# Side-chain changes in a minibinder against photoactive yellow protein

The target was photoactive yellow protein (PYP) from Pseudomonadota.

Target sequence: MENAVSDQFDTVSFEDLVLAGGQQPDNFTFGLIGFGSDYIVSRYNAVESIGSGLRAAHVIGKHVFDEVAICMNNFMIAQRFLDESELDEIVPYVLTLRMKPTPVRLRMMKSTRAETQFLLIERKAAT

Starting binder: NEWEEEFFELVEEAHEALLKEFEGIIEALEELGLLDEEILERVEQEFDRKMSQIVAAIWEALQ

Structure prediction before any mutation:
């Protein structure tokens, strides 16, 4: 794949993600799911809502891996957040939301500096 | 990267196979008059649960 302009997905810092949730709707070009140490979704941005077809109002307050992103509830994704205190890794994945396979890149981000943990979702652009 | 392409291909093949089975389940529920929005959501959640296991198994097999 050619170098697309994805430096925001690849380069956004954990601190920037935390700050975006505190002040205003984010302007990120990627999907964002934020959840606490209890794994309850507290952040669900517009890009992810559009991509998933799920409204933030129906997702906020639910368990990220038991109720929202069930297809990620395995050793590749969910277990990483349980096992690691610091995490910043991009992996290829396939979402199955609404029974439709969608290839993505997932960025898993966790740090002891804040309680909020993040999943960033980069979908391929439609042609 | 050929292993990523194989991963995606195998996942798509597994997805098609599982979808075929779940479409049969949905048709049966419709014939019984049991399919509503709540039941469909539960079926979709179970589909996702099975796919998460299959994706992880395919990933592991390719390592």
């Amino acid at each position: 794949m050619e170098n697309a302009v994805s430096d925001q997905f690849d380069t956004v810092s954990f601190e920037d993600l935390v700050l975006a949730g505190g002040q205003q709707p984010d302007n990120f070009t990627f999907g964002l799911i934020g959840f606490g140490s209890d794994y309850i979704v507290s952040r669900y941005n517009a890009v992810e809502s559009i991509g998933s077809g799920l409204r933030a109002a129906h997702v906020i307050g639910k368990h990220v891996f038991d109720e929202v992103a069930i297809c990620m509830n395995n050793f590749m994704i969910a277990q990483r957040f349980l096992d690691e205190s610091e995490l910043d890794e991009i992996v290829p994945y396939v979402l199955t939301l609404r029974m439709k396979p969608t290839p993505v890149r997932l960025r898993m981000m966790k740090s002891t500096r804040a309680e909020t943990q993040f999943l960033l979702i980069e979908r391929k652009a439609a042609t | 990267n050929e292993w990523e392409e194989e991963f995606f291909e195998l996942v798509e093949e597994a997805h098609e196979a599982l979808l075929k089975e779940f479409e049969g389940i949905i048709e049966a529920l419709e014939e019984l008059g049991l399919l509503d929005e709540e039941i469909l959501e539960r079926v979709e959640q179970e589909f996702d649960r099975k796919m998460s296991q299959i994706v992880a198994a395919i990933w592991e097999a390719l390592q």

Every structure and outcome described here was computed, so the rankings reflect predictions and not measured affinities.

## 1. F7S/L19D

The double change F7S/L19D scored far below the starting design, which remained the template. In binder helix 1, L19 had rested against target M99, while F7 only grazed target M76, P92 and Y93. The mutant could not be placed reliably on PYP. Putting a carboxylate beside a methionine was a plausible cause, although the two changes could not be separated.

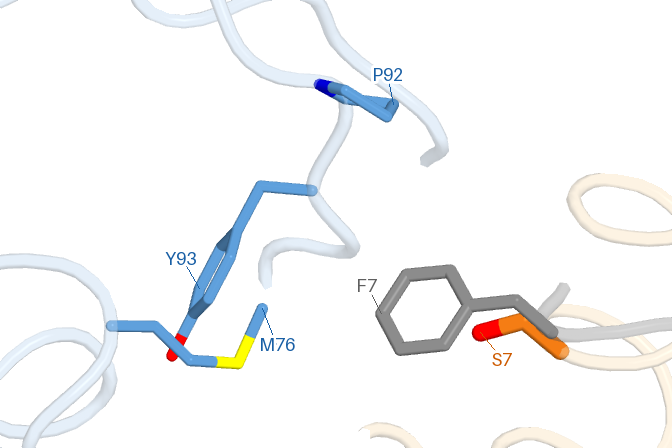
F7S beside target M76, P92 and Y93, with the old side chain in gray, the new one in orange and target residues in blue. Each close-up shows one of several predicted models, with close polar atoms joined by dashes; a bond that most other predictions lack is treated as absent in the text.

## 2. H15F

Predicted affinity rose with H15F. The helix 1 histidine had touched target T96, K100 and P101 and hydrogen-bonded to the M99 backbone. Phenylalanine gave up that bond but packed against all four residues, suggesting that a nonpolar ring suited this loop better. This mutant became the template.

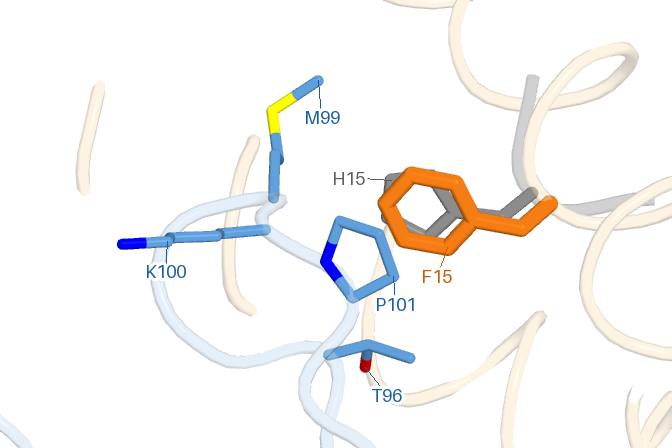
H15F against target T96, M99, K100 and P101.

## 3. E44L

E44L, in helix 2, ranked lower than the template and was dropped. Glutamate and leucine both lay against target M99, so the contacts did not explain the loss.

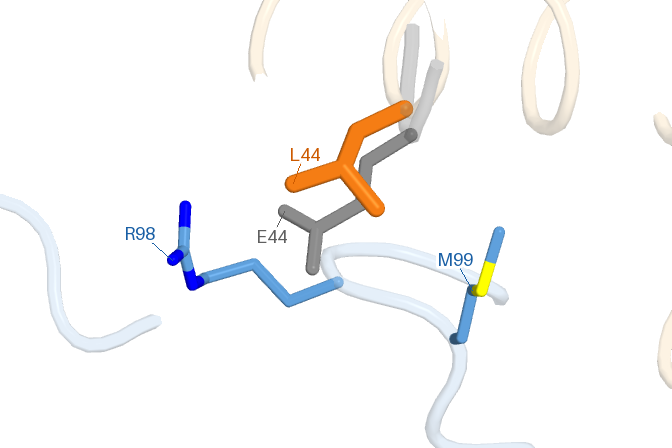
E44L next to target R98 and M99.

## 4. F7D/I26P

F7D/I26P was predicted to be very harmful and was not kept. Binder F7 had leaned on target P92 and binder I26 on target M99, and neither replacement held a stable contact. Binder E4 and F8 also left P92, and L19 left M99, despite new contacts with target V94 and R98. Proline may have distorted helix 1, or aspartate may have been a poor neighbor for the nonpolar P92.

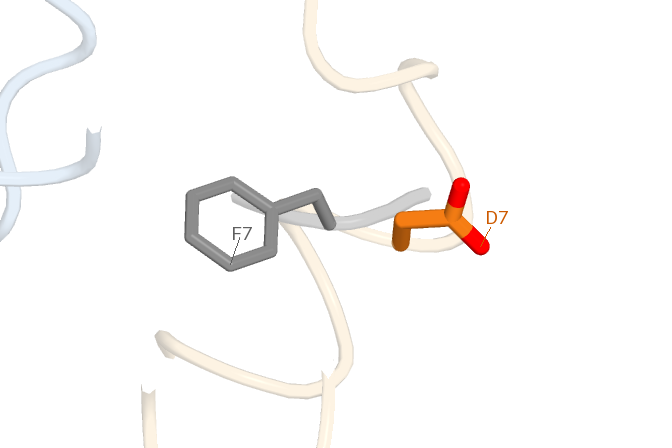
F7D, with the old binder superimposed on the new pose and no target residue near enough to draw.

## 5. S52V

With S52V, predicted affinity fell sharply, and the template stood. The helix 2 serine had sat against target C71, with a backbone hydrogen bond to target N74. Valine touched C71 and T96 but lacked that bond, and binder F15 came away from target T96, M99 and K100. The branched side chain probably needed more room than this close approach allowed.

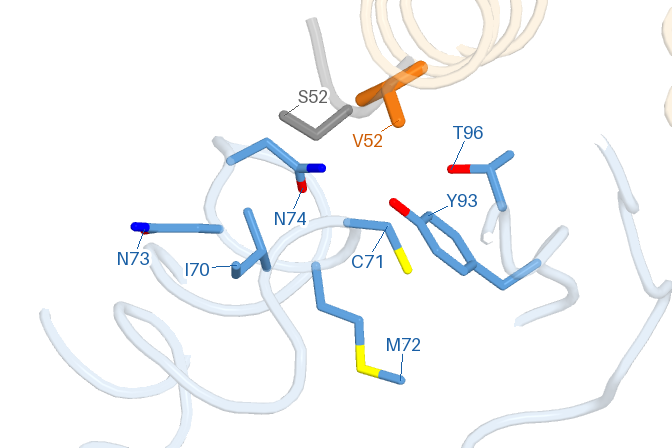
S52V among target I70 to N74, Y93 and T96.

## 6. F8R

The F8R mutant ranked far lower and was set aside. From helix 1, phenylalanine had covered P92, V94 and P103 on the target's strands, whereas arginine reached only P103. A flexible, charged side chain was apparently a poor substitute for a ring on this hydrophobic patch.

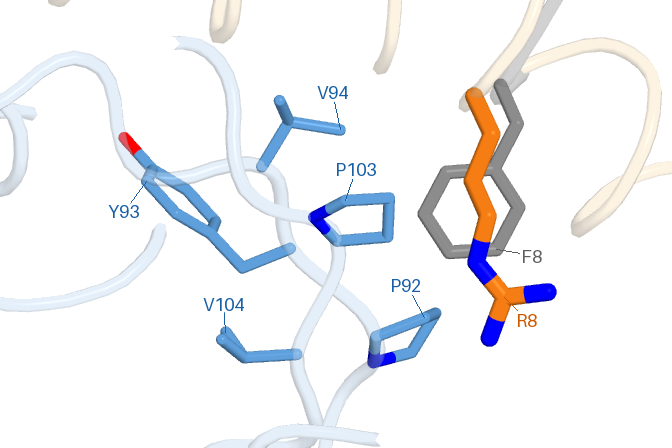
F8R over target P92, Y93, V94, P103 and V104.

## 7. F7L/F8R

F7L/F8R scored far below the template and was discarded. It removed both the binder ring at 7, which had touched target P92, and the ring at 8, which had spanned target P92, V94 and P103. No dependable model of the complex emerged. Since F8R alone had carried a large penalty, this said little about leucine at 7.

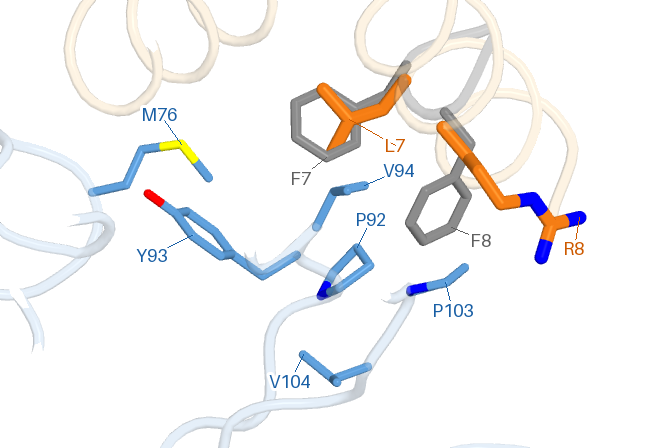
F7L and F8R near target M76, P92, Y93, V94, P103 and V104.

## 8. F7V/F22E

Predicted affinity fell with F7V/F22E, so neither helix 1 change was retained. Valine merely brushed target V94 where F7 had met target P92, and glutamate lost the contact F22 had made with target M99. Binder F8 also slipped off P92, and F15 and L19 off M99. New hydrogen bonds from binder S52 to target C71 and N74 seemingly could not offset the thinner packing.

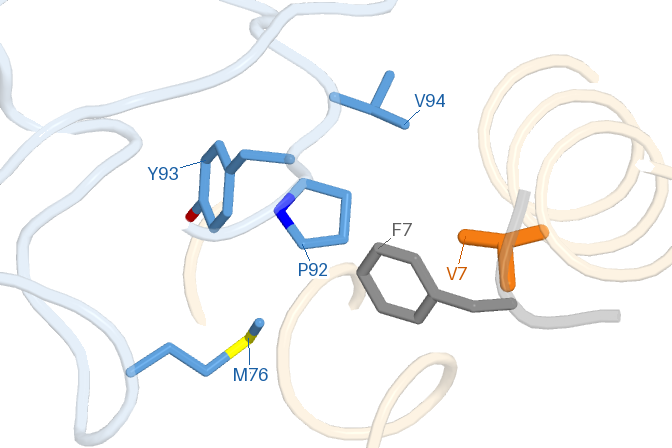
F7V beside target M76, P92, Y93 and V94.

## 9. F8Y/F22T

F8Y/F22T scored above the template, and both changes were carried forward. Tyrosine preserved the contacts with target P92, V94 and P103, added Y93 and K124, and hydrogen-bonded to the V104 backbone. Binder F7 also picked up target Y93, while T22 touched target M99 as F22 had. Adding a hydroxyl while keeping the ring was an attractive explanation, but neither change was tested alone.

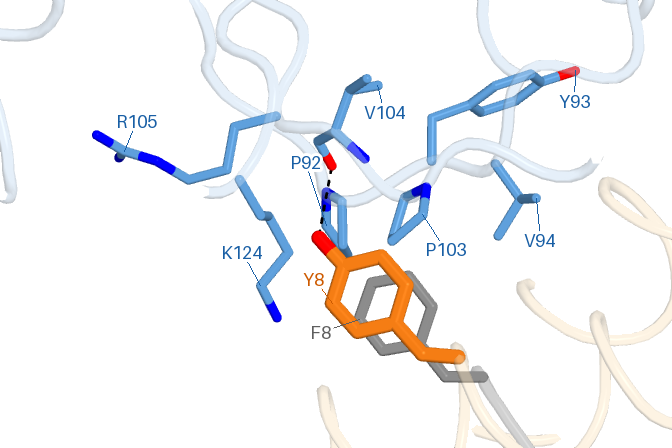
F8Y with target P92 to V94, P103 to R105, and K124.

## 10. D48E/A57I

The helix 2 pair D48E/A57I was predicted to be harmful and was left behind. Aspartate had packed against target I70 and C71 and hydrogen-bonded to T96. The longer glutamate touched I70, T96 and L97 but lost C71 and bonded to the R98 backbone instead. Binder T22 and Q45 lost target M99 and I70, respectively. Binder residue 57 only skimmed target F75 in either form, making position 48 the likelier cause.

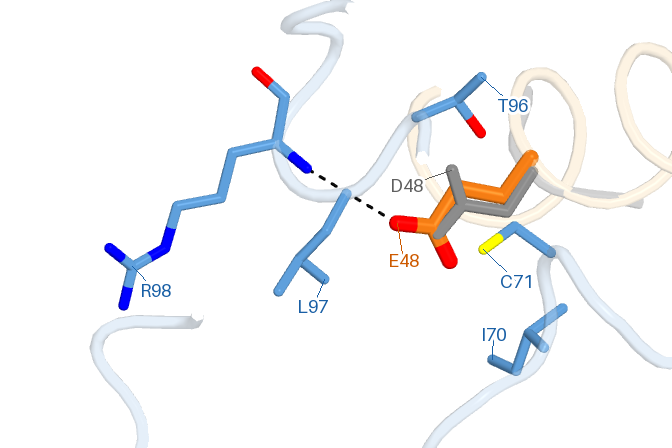
D48E among target I70, C71, T96, L97 and R98.

## 11. F15W/E44Q

F15W/E44Q ranked much lower, leaving the template as it was. Tryptophan kept target P101 and hydrogen-bonded to the M99 backbone, but lost the packing phenylalanine had made with T96, M99 and K100. Binder T22 left M99 too, whereas Q44 touched it just as E44 had. The indole may have been too large for the loop, though a cost from E44Q could not be excluded.

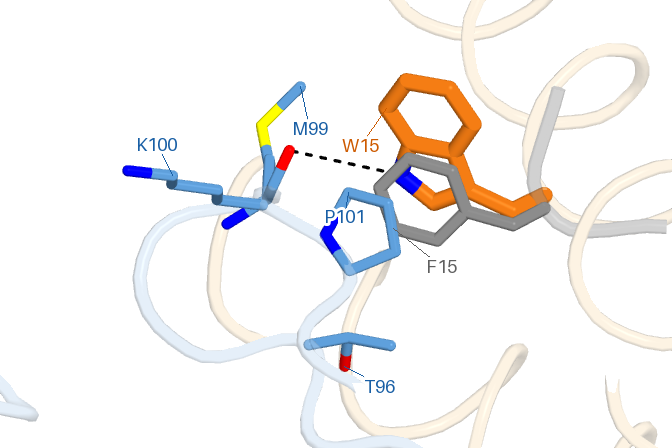
F15W against target T96, M99, K100 and P101.

## 12. S52F

S52F caused a large drop in predicted affinity and was rejected. Phenylalanine touched target C71 and N74 but lacked the backbone hydrogen bond to N74 seen with serine. Binder D48 gained target L97 and R98, while binder F15 again lost target T96, M99 and K100. The resemblance to S52V suggested that bulk here shifted the binder enough to disturb its other helix.

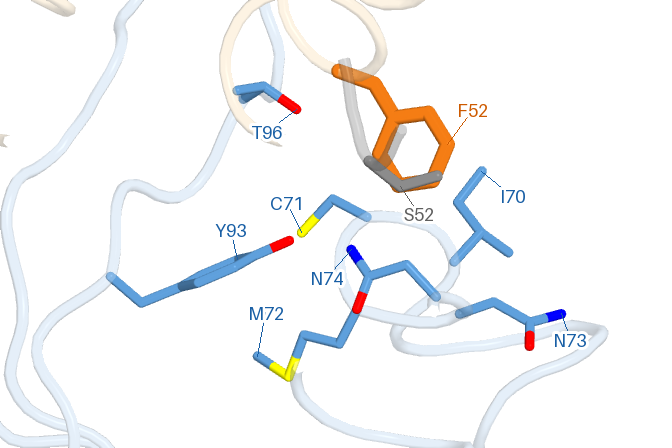
S52F among target I70 to N74, Y93 and T96.

## 13. D48R

D48R scored far below the template, so aspartate stayed. Arginine still met target I70, but exchanged the C71 contact and the T96 hydrogen bond for a bond to the L97 backbone. Farther away, binder Y8 lost target P92 and its bond to V104. Together with the mutant containing D48E, this implied that the site favored a short side chain able to accept a hydrogen bond from T96.

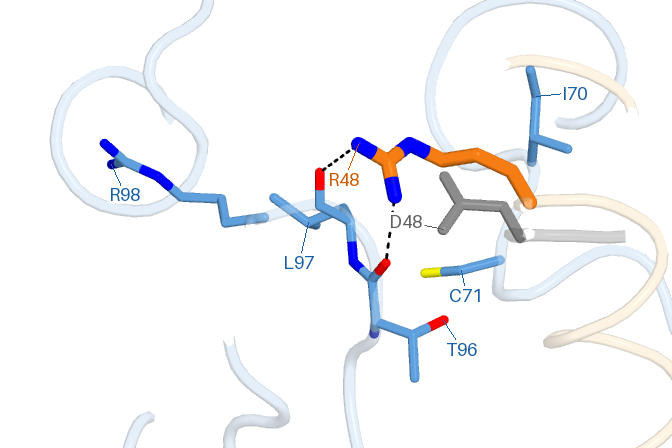
D48R among target I70, C71, T96, L97 and R98.

## 14. E12M

E12M was predicted to be helpful and joined the template. The helix 1 glutamate had scarcely reached target P103, whereas methionine settled against target P101. Its flexible, nonpolar side chain probably extended the hydrophobic surface between binder Y8 and F15, and no contacts were lost elsewhere.

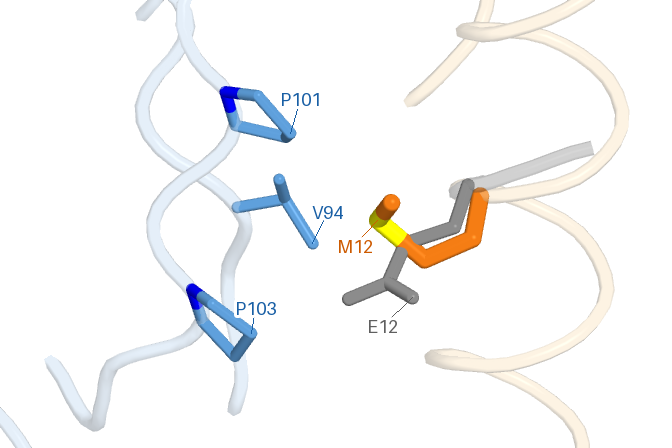
E12M near target V94, P101 and P103.

## 15. Q45N

Predicted affinity was essentially unchanged by Q45N, and the template kept glutamine. Both amides lay against target I70, so shortening this helix 2 side chain appeared tolerable. Binder Y8 touched target K124, a contact that varied between models, and binder S52 bonded to the target N73 backbone, without evident benefit.

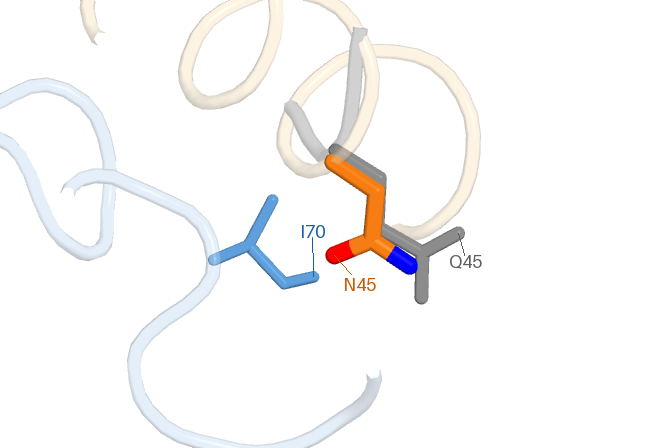
Q45N beside target I70.

## 16. E6R/S52A

E6R/S52A was predicted to be harmless, ranking about level with the template without replacing it. Binder position 6, in helix 1, made no lasting contact with either charge. Alanine at 52 retained both the packing against target C71 and the backbone hydrogen bond to N74, although binder W59 lost target F75. Small size therefore seemed to matter more at 52 than the serine hydroxyl.

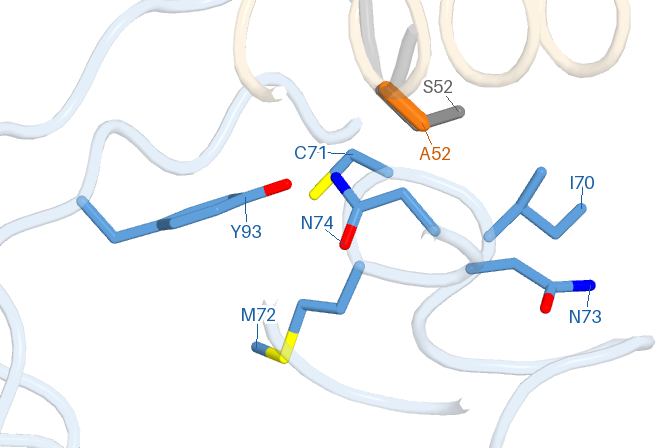
S52A among target I70 to N74 and Y93.

## The final design and what PYP favors

The best design carried F8Y/E12M/H15F/F22T, ranked far higher than the start and had a confidently predicted interface.

Final binder: NEWEEEFYELVMEAFEALLKETEGIIEALEELGLLDEEILERVEQEFDRKMSQIVAAIWEALQ

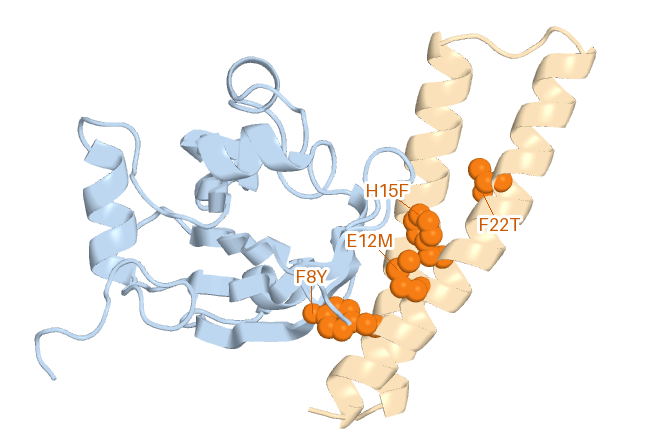
The final complex, with PYP in pale blue, the binder in pale orange and the side chains that differ from the start as orange spheres.

Along binder helix 1, the predictions favored a largely nonpolar face. An aromatic ring at 8 covered target P92, V94 and P103, with tyrosine also bonding to the V104 backbone. Methionine suited position 12 beside target P101, and phenylalanine suited 15 against the loop from T96 to P101. Binder L19, T22, I26, E44 and F47 surrounded target M99. Mutants with an acidic residue at 7, 19 or 22, tryptophan at 15 or proline at 26 all ranked lower, though each carried a second change.

Along helix 2, the predictions favored short side chains near target C71: aspartate at 48 to bond with target T96, and serine or alanine at 52 to allow the backbone bond to target N74. Either amide served at 45. The clearest things to avoid were arginine at 8 or 48, branched or bulky residues at 52 and, less severely, leucine at 44.